# Fitting an antibody to a charged loop on a chromosome partitioning protein

This site sets acidic side chains, hydrophobic side chains and exposed backbone close together. A binder must cover the greasy parts while finding partners for the polar groups it takes out of water. The target is a chromosome partitioning protein from Bacteroidota, possibly just one domain of it, and the binder is an antibody Fv. All structures and binding effects here are model predictions, not experimental findings.

Target sequence: MSKIITIAHQKGGVGKSTLALNLSYRFSHDVKIALTDVDPQGTIMNLKGLVEDFDIINFDNVKKLKKSEYDVVFIDSPPYIIETIQPIFEESDFVLVPTKVGVPDIMAISTTIDLIKKAQKKNKNLKAAIVLNMLKPNVKIKEQAIEQLKKYDLPILSSIHDRISYGSSFLNGGVISSNDKQAKDEIEKLSNEILNLL

Starting Fv: VH: QVQLQESGPGLVKPSQTLSLTCTVSAYSNTSRYTWNWIRQHPGKGLEWIGYINRTRRTKYNPSLKSRVTISRDTSKNQFSLKLSSVTAADTAVYYCARKVPYLALDSWGQGTTLTVSS VL: DIQMTQSPSSLSASVGDRVTITCRASQNIINRLAWYQQKPGKVPKPLIYSASNLQSGVPSRFSGSGSGTDFTLTISSLQPEDVATYFCHQNFLLPYTFGAGTKLELK

In silico complex, binder last:
């Protein structure tokens, strides 16, 4: 049975959100993985066939994905459509919730977290965690964000900073294969933290 | 410095299965390489057959996919090609080659000639 | 499948000449193009990767240029040992495809 890791975040334009891609690149070094986007017109799906390291596959049915040939399937899912995302969480092994550090951003994830908790009632093995994404250097803002996030009672994993390499490495193996040591270390650490929680 | 060597029969009868092995003398433990089979038809140039990587993920040319299997020996120094139901159209020089994703096929074997003849 | 069209199919040139060989892809492949040299009776040898990057050990008289659909391999000053067939290769989308080759001969 394949492990399902769902990334539940706001989707940006092409080249802005790289988390699902870069986690997929890192995991592909060790296991057979696939990446899919719930939105068939999403930017990840435009990369289908262009990525050599892992498969980008059409989203169909999460139960079918669990029976696939892959060791891990990453699902990139926007939080906009509750009826779509609730069944996905119910069948996921892990849900990662990325957020920016702004108060509006942090407040906006409460609905996603409520859906995770609802899904955990039906899926008792479901794990979840929060990650600060696109972080700019600012110790006070980061500390304030972490304090606000404590109310959700989920692990807060190592942060992903806003770096050019995350966008520029999309078709060249991700940051794990780049010359940006800081981005490589961030993805490696986050990947290990996710594995430890599975 | 990686070295690749193909081995297998030089002559195969129509409808039989071609089986080739590529031995990799300085195998790399990096997960980035793909291990490819390419063939060169007389007068038609080069055709990519498929590849396998460290996690046994395989990709095949759709023109051949129903007849081709690429596999790895668990001893880690070999990968193999099987091509079933061969015809005269499969007569070619067969190469194994290594590739870093997104880059060139940077190391090639010496090639082995296969003739399909009744 | 992405078709790779090489021009010319053959050419003759003199030692010292500047030689250009072109390769056109049937669709945009960004910079996912490689060039190979195959001398008679020998295996293909990589020359250029990512359209313009020289493979290690390849003489500096070889260069590649282009992006998108139109690509060029240039030999700035032809040497006798450059007699070979040259192939372009796209690795943008599966199946990877090669041009039909350009046979380079001395006059």

Binder residues are marked HC (heavy chain) or LC (light chain) and numbered sequentially along each chain, not by an antibody scheme. Each variant is built on, and compared with, the incumbent, the best design so far.

## 1. HC S31D

HC S31D is predicted to be about equivalent to the incumbent, the starting design, and is not kept. Neither serine nor aspartate at this CDR-H1 position holds a lasting contact with the target, so the new charge probably faces water.

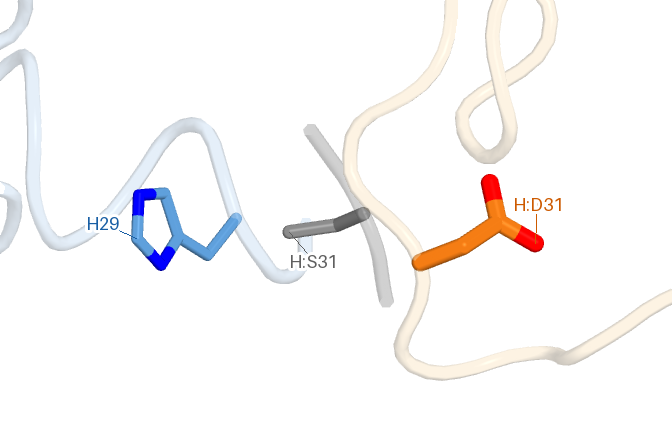
HC S31D near target H29, with the old side chain in gray, the new one in orange and the target in blue. Only one of the repeated predictions is pictured each time, with dashes for its possible hydrogen bonds; the discussion ignores those that don't recur across predictions.

## 2. HC S31V and HC Y102A

In brief, HC S31V with HC Y102A is computed to be far worse. The model cannot place this variant reliably. In the incumbent, HC Y102 of CDR-H3 lies against target V51, E52, D53, L171 and N172, and hydrogen-bonds to Y25, D53 and E52. Alanine gives up both ring and hydroxyl, making it the likelier cause, although the substitutions are not separated here.

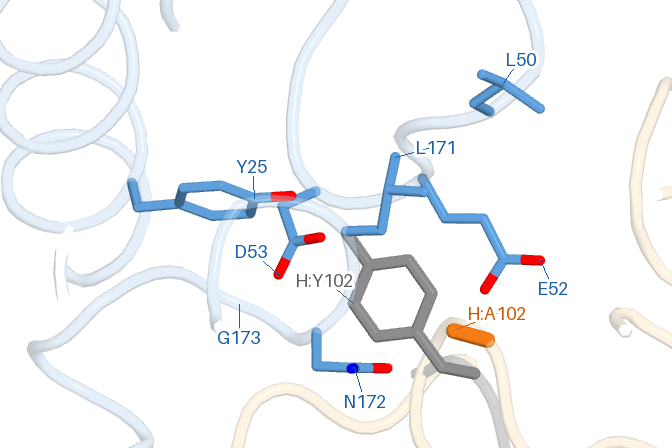
HC Y102A with target Y25, L50, E52, D53 and L171 to G173.

## 3. HC Y51L and HC K59Y

The verdict on HC Y51L with HC K59Y is greatly reduced predicted binding. In CDR-H2, the leucine settles against target E52, which HC Y51 only grazes. The new tyrosine also meets E52 and hydrogen-bonds to D55 and the F54 backbone, but the HC K59 salt bridge to D55 is gone.

Meanwhile HC R57 loses target F54 and the E52 backbone, and HC Y102 loses its bond to Y25. These losses may outweigh the gains, though neither substitution can be blamed alone.

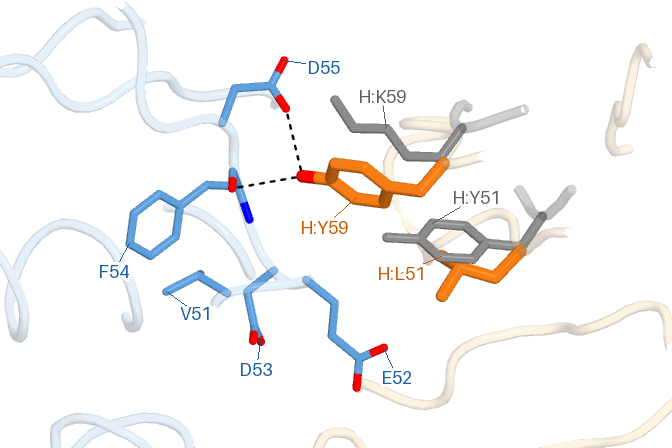
HC K59Y and HC Y51L with target V51 through D55.

## 4. LC R32M

LC R32M comes out far worse than the incumbent in the prediction. This CDR-L1 arginine hydrogen-bonds to the backbone of target L171, whereas methionine only brushes that residue. Methionine is similarly long and flexible but has no donor in its side chain, which suggests that the polar tip matters.

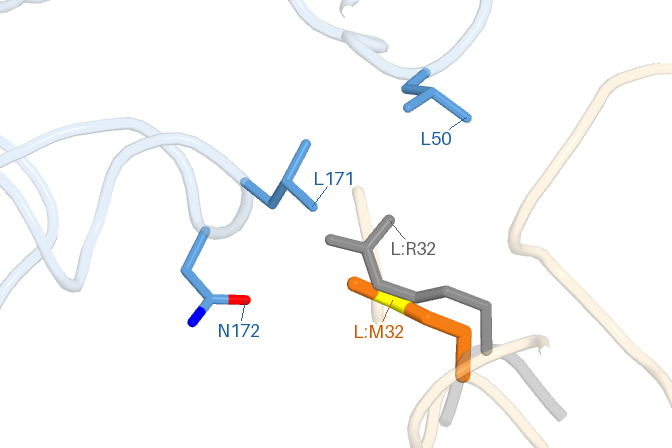
LC R32M with target L50, L171 and N172.

## 5. HC S31W

In a word, the prediction for HC S31W is worse. Unlike serine, tryptophan reaches target H29 and rests against it. HC T55 also gains contact with target K32, and LC R32 a hydrogen bond to N172. These contacts do not explain the decline; since the smaller aspartate is tolerated, bulk may carry a cost here.

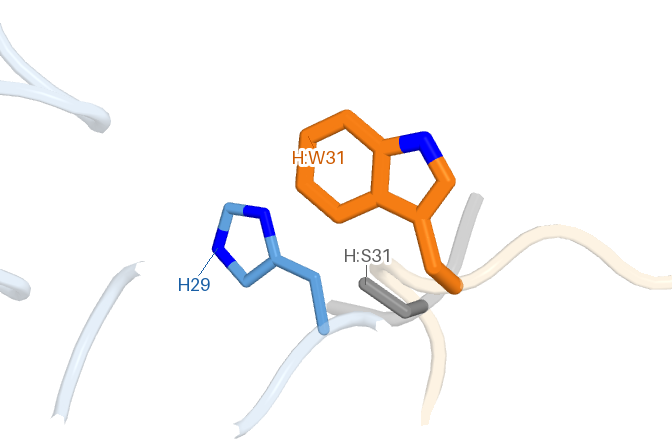
HC S31W beside target H29.

## 6. HC R57K

The modelled verdict on HC R57K is greatly reduced binding. Lysine keeps the salt bridge to target D55 but loses the arginine's hydrogen bond to the E52 backbone and its contact with F54. Elsewhere, HC Y102 leaves target L171 and meets G173, and LC R32 gains a salt bridge to E52.

Charge alone seems insufficient at this CDR-H2 position. Arginine's broad, flat guanidinium group can serve several partners at once in a way that lysine's amine cannot.

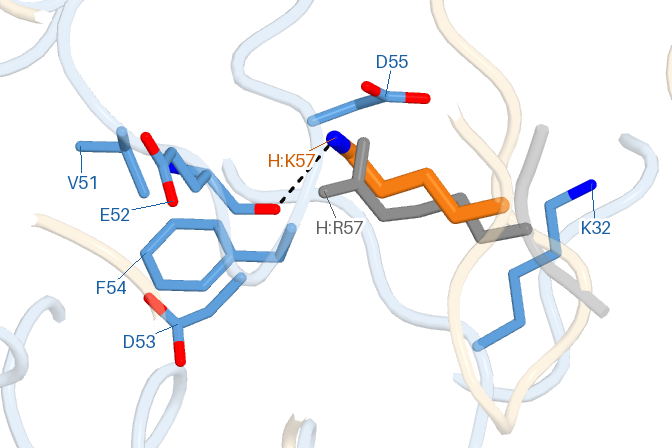
HC R57K with target K32 and V51 through D55.

## 7. HC Y102F

Against the incumbent, HC Y102F is predicted to be far worse. No dependable bound arrangement emerges, although only a hydroxyl has been removed. That group is the natural partner for target Y25 and D53, so the pocket appears to need a polar tip as well as a ring.

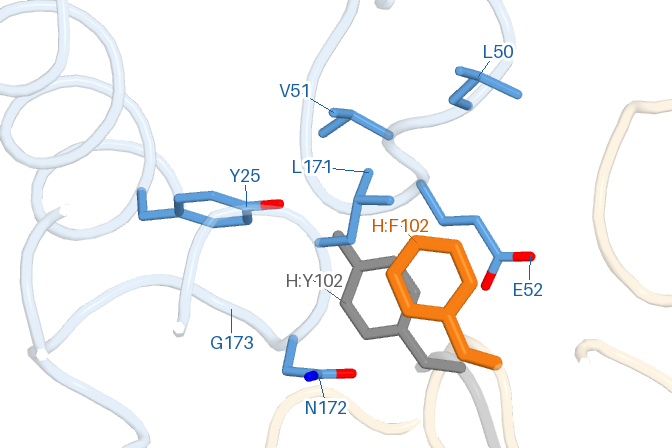
HC Y102F with target Y25, L50 to E52 and L171 to G173.

## 8. HC K59R and HC Y102K

Summed up, HC K59R with HC Y102K is computed to be far worse. The model is too unsure of the complex for new contacts to be read. Lysine might seem suited to target E52 and D53, but it lacks the tyrosine's flat surface. The result fits the other replacements of HC Y102, although HC K59R may contribute.

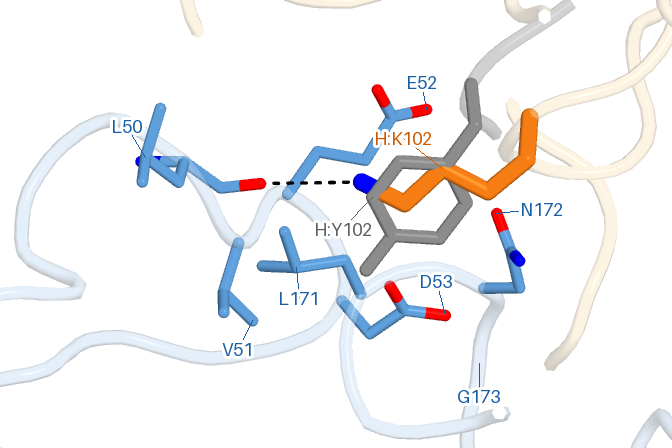
HC Y102K with target L50 to D53 and L171 to G173.

## 9. HC R54H

The verdict on HC R54H is improved predicted binding, and this variant becomes the incumbent. The CDR-H2 arginine only skims target H29 and D30, while histidine hydrogen-bonds to the backbone of S28 and H29. Its shorter, stiffer side chain plausibly holds a polar group at the right distance from this helix.

HC T55 also picks up target K32, HC Y102 reaches G173, and LC R32 bonds to N172. Each of these gains also occurs in a poorer variant, so the histidine's own bonds are the more persuasive explanation.

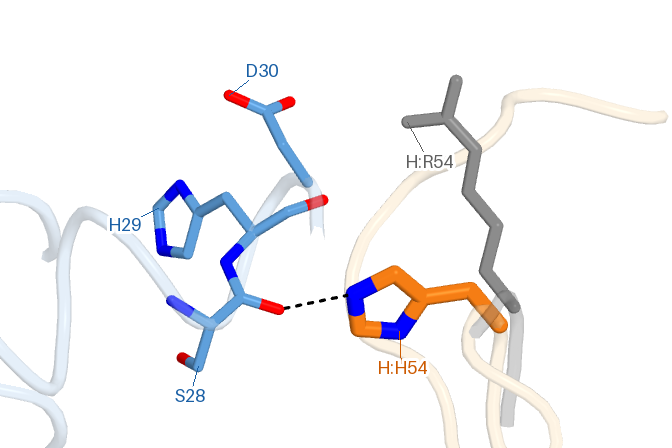
HC R54H with target S28, H29 and D30.

## 10. LC L93K

LC L93K is modelled as about equivalent to the incumbent and is not carried forward. The CDR-L3 leucine covers target G49 and L50, while lysine contacts only L50. The hydrocarbon part of lysine may stand in adequately for leucine.

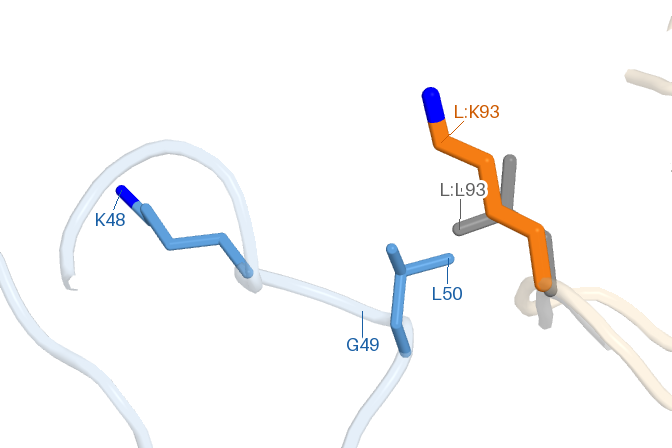
LC L93K with target K48, G49 and L50.

## 11. HC K59R

Taken alone, HC K59R is in a word worse, by prediction. Arginine preserves the salt bridge to target D55, while HC R57 gains close contact with D55 and LC Y96 with E52. The contacts offer no clear reason for the drop. Perhaps the slimmer lysine fits better beside HC R57, which would also agree with the tyrosine variant.

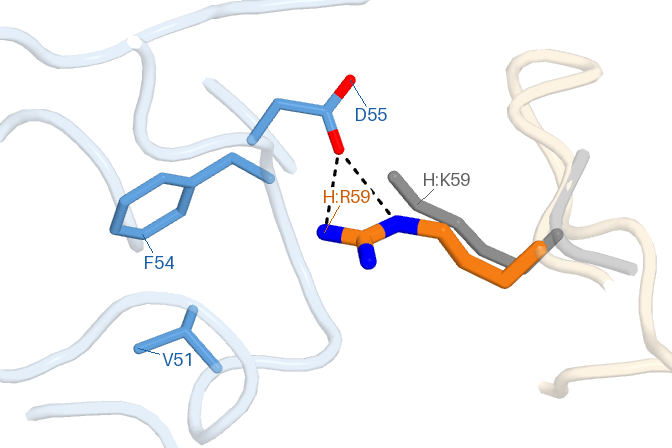
HC K59R with target V51, F54 and D55.

## 12. HC T34S

The verdict on HC T34S is essentially unchanged predicted binding, so the incumbent stays. Removing a methyl group in CDR-H1 ends a marginal contact with target E52, which probably contributes little. HC R57 gains contact with target D55 and a bond to the F54 backbone, without evident benefit.

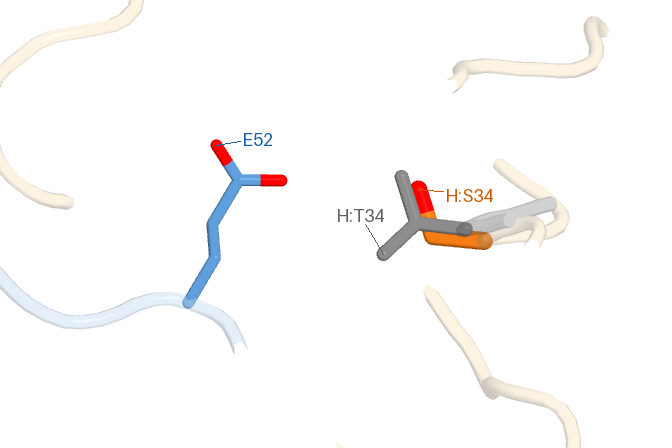
HC T34S near target E52.

## 13. HC A104I and LC L94F

HC A104I with LC L94F is predicted to be better, and both enter the incumbent. In CDR-L3, leucine hardly reaches target G49, but phenylalanine lies against it and the backbones hydrogen-bond. Glycine has no side chain, leaving room for a ring to approach closely.

Position 104 in CDR-H3 has no persistent target contact with either residue, though isoleucine could help indirectly. HC Y51 also gains a bond to the target E52 backbone, HC R57 meets K32, and HC Y102 trades G173 for V51. Credit belongs to the pair, since neither is tested alone.

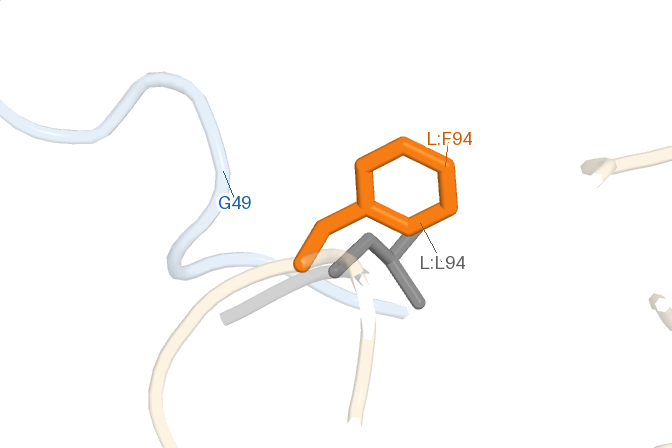
LC L94F beside target G49.

## 14. LC Y96W

In a word, LC Y96W is computed to be better, and it is kept. Both tyrosine and tryptophan at this CDR-L3 position rest against target E52, so the direct contacts do not explain the gain. Elsewhere, HC R32 now lies against target H29 and hydrogen-bonds to H29 and S177, while HC Y102 loses V51. The larger ring may subtly change how the Fv sits.

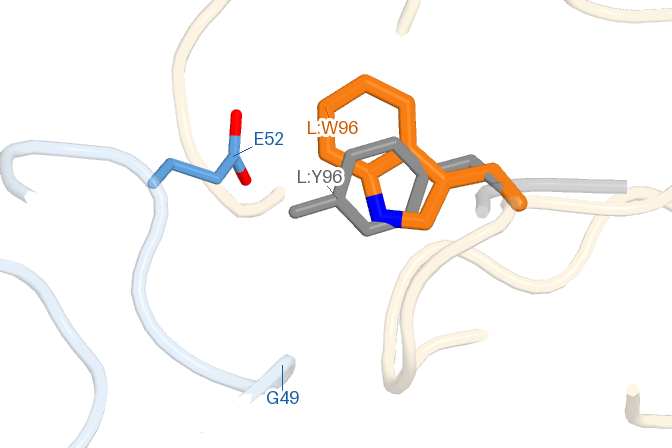
LC Y96W with target G49 and E52.

## The resulting design

The best design overall carries HC R54H, HC A104I, LC L94F and LC Y96W. Its predicted binding is far better than that of the start, and its interface is modelled with confidence.

Final Fv: VH: QVQLQESGPGLVKPSQTLSLTCTVSAYSNTSRYTWNWIRQHPGKGLEWIGYINHTRRTKYNPSLKSRVTISRDTSKNQFSLKLSSVTAADTAVYYCARKVPYLILDSWGQGTTLTVSS VL: DIQMTQSPSSLSASVGDRVTITCRASQNIINRLAWYQQKPGKVPKPLIYSASNLQSGVPSRFSGSGSGTDFTLTISSLQPEDVATYFCHQNFLFPWTFGAGTKLELK

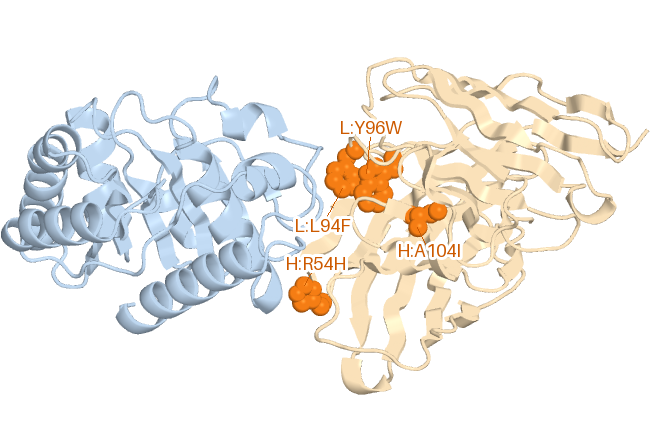
The final complex, with the target in pale blue, the binder in pale orange and side chains that differ from the start as orange spheres.

## What this target wants

The predictions favor an interface centered on the target's acidic stretch from E52 to D55. HC 102 needs tyrosine, with its ring against the loops and its hydroxyl available to D53. Target D55 is best met by arginine at HC 57 and lysine at HC 59, while HC K99, never varied, pairs with E52.

Around this core, the predictions favor hydrogen bonds to exposed target backbone, from arginine at LC 32 to L171 and from histidine at HC 54 to S28 and H29. They also favor tryptophan at LC 96 against E52, and phenylalanine at LC 94 over G49 together with isoleucine at HC 104.

Aspartate at HC 31, serine at HC 34 and lysine at LC 93 appear tolerated. The predictions argue against tryptophan at HC 31, removing the polar tips of HC Y102 or LC R32, and treating lysine and arginine as interchangeable around target D55.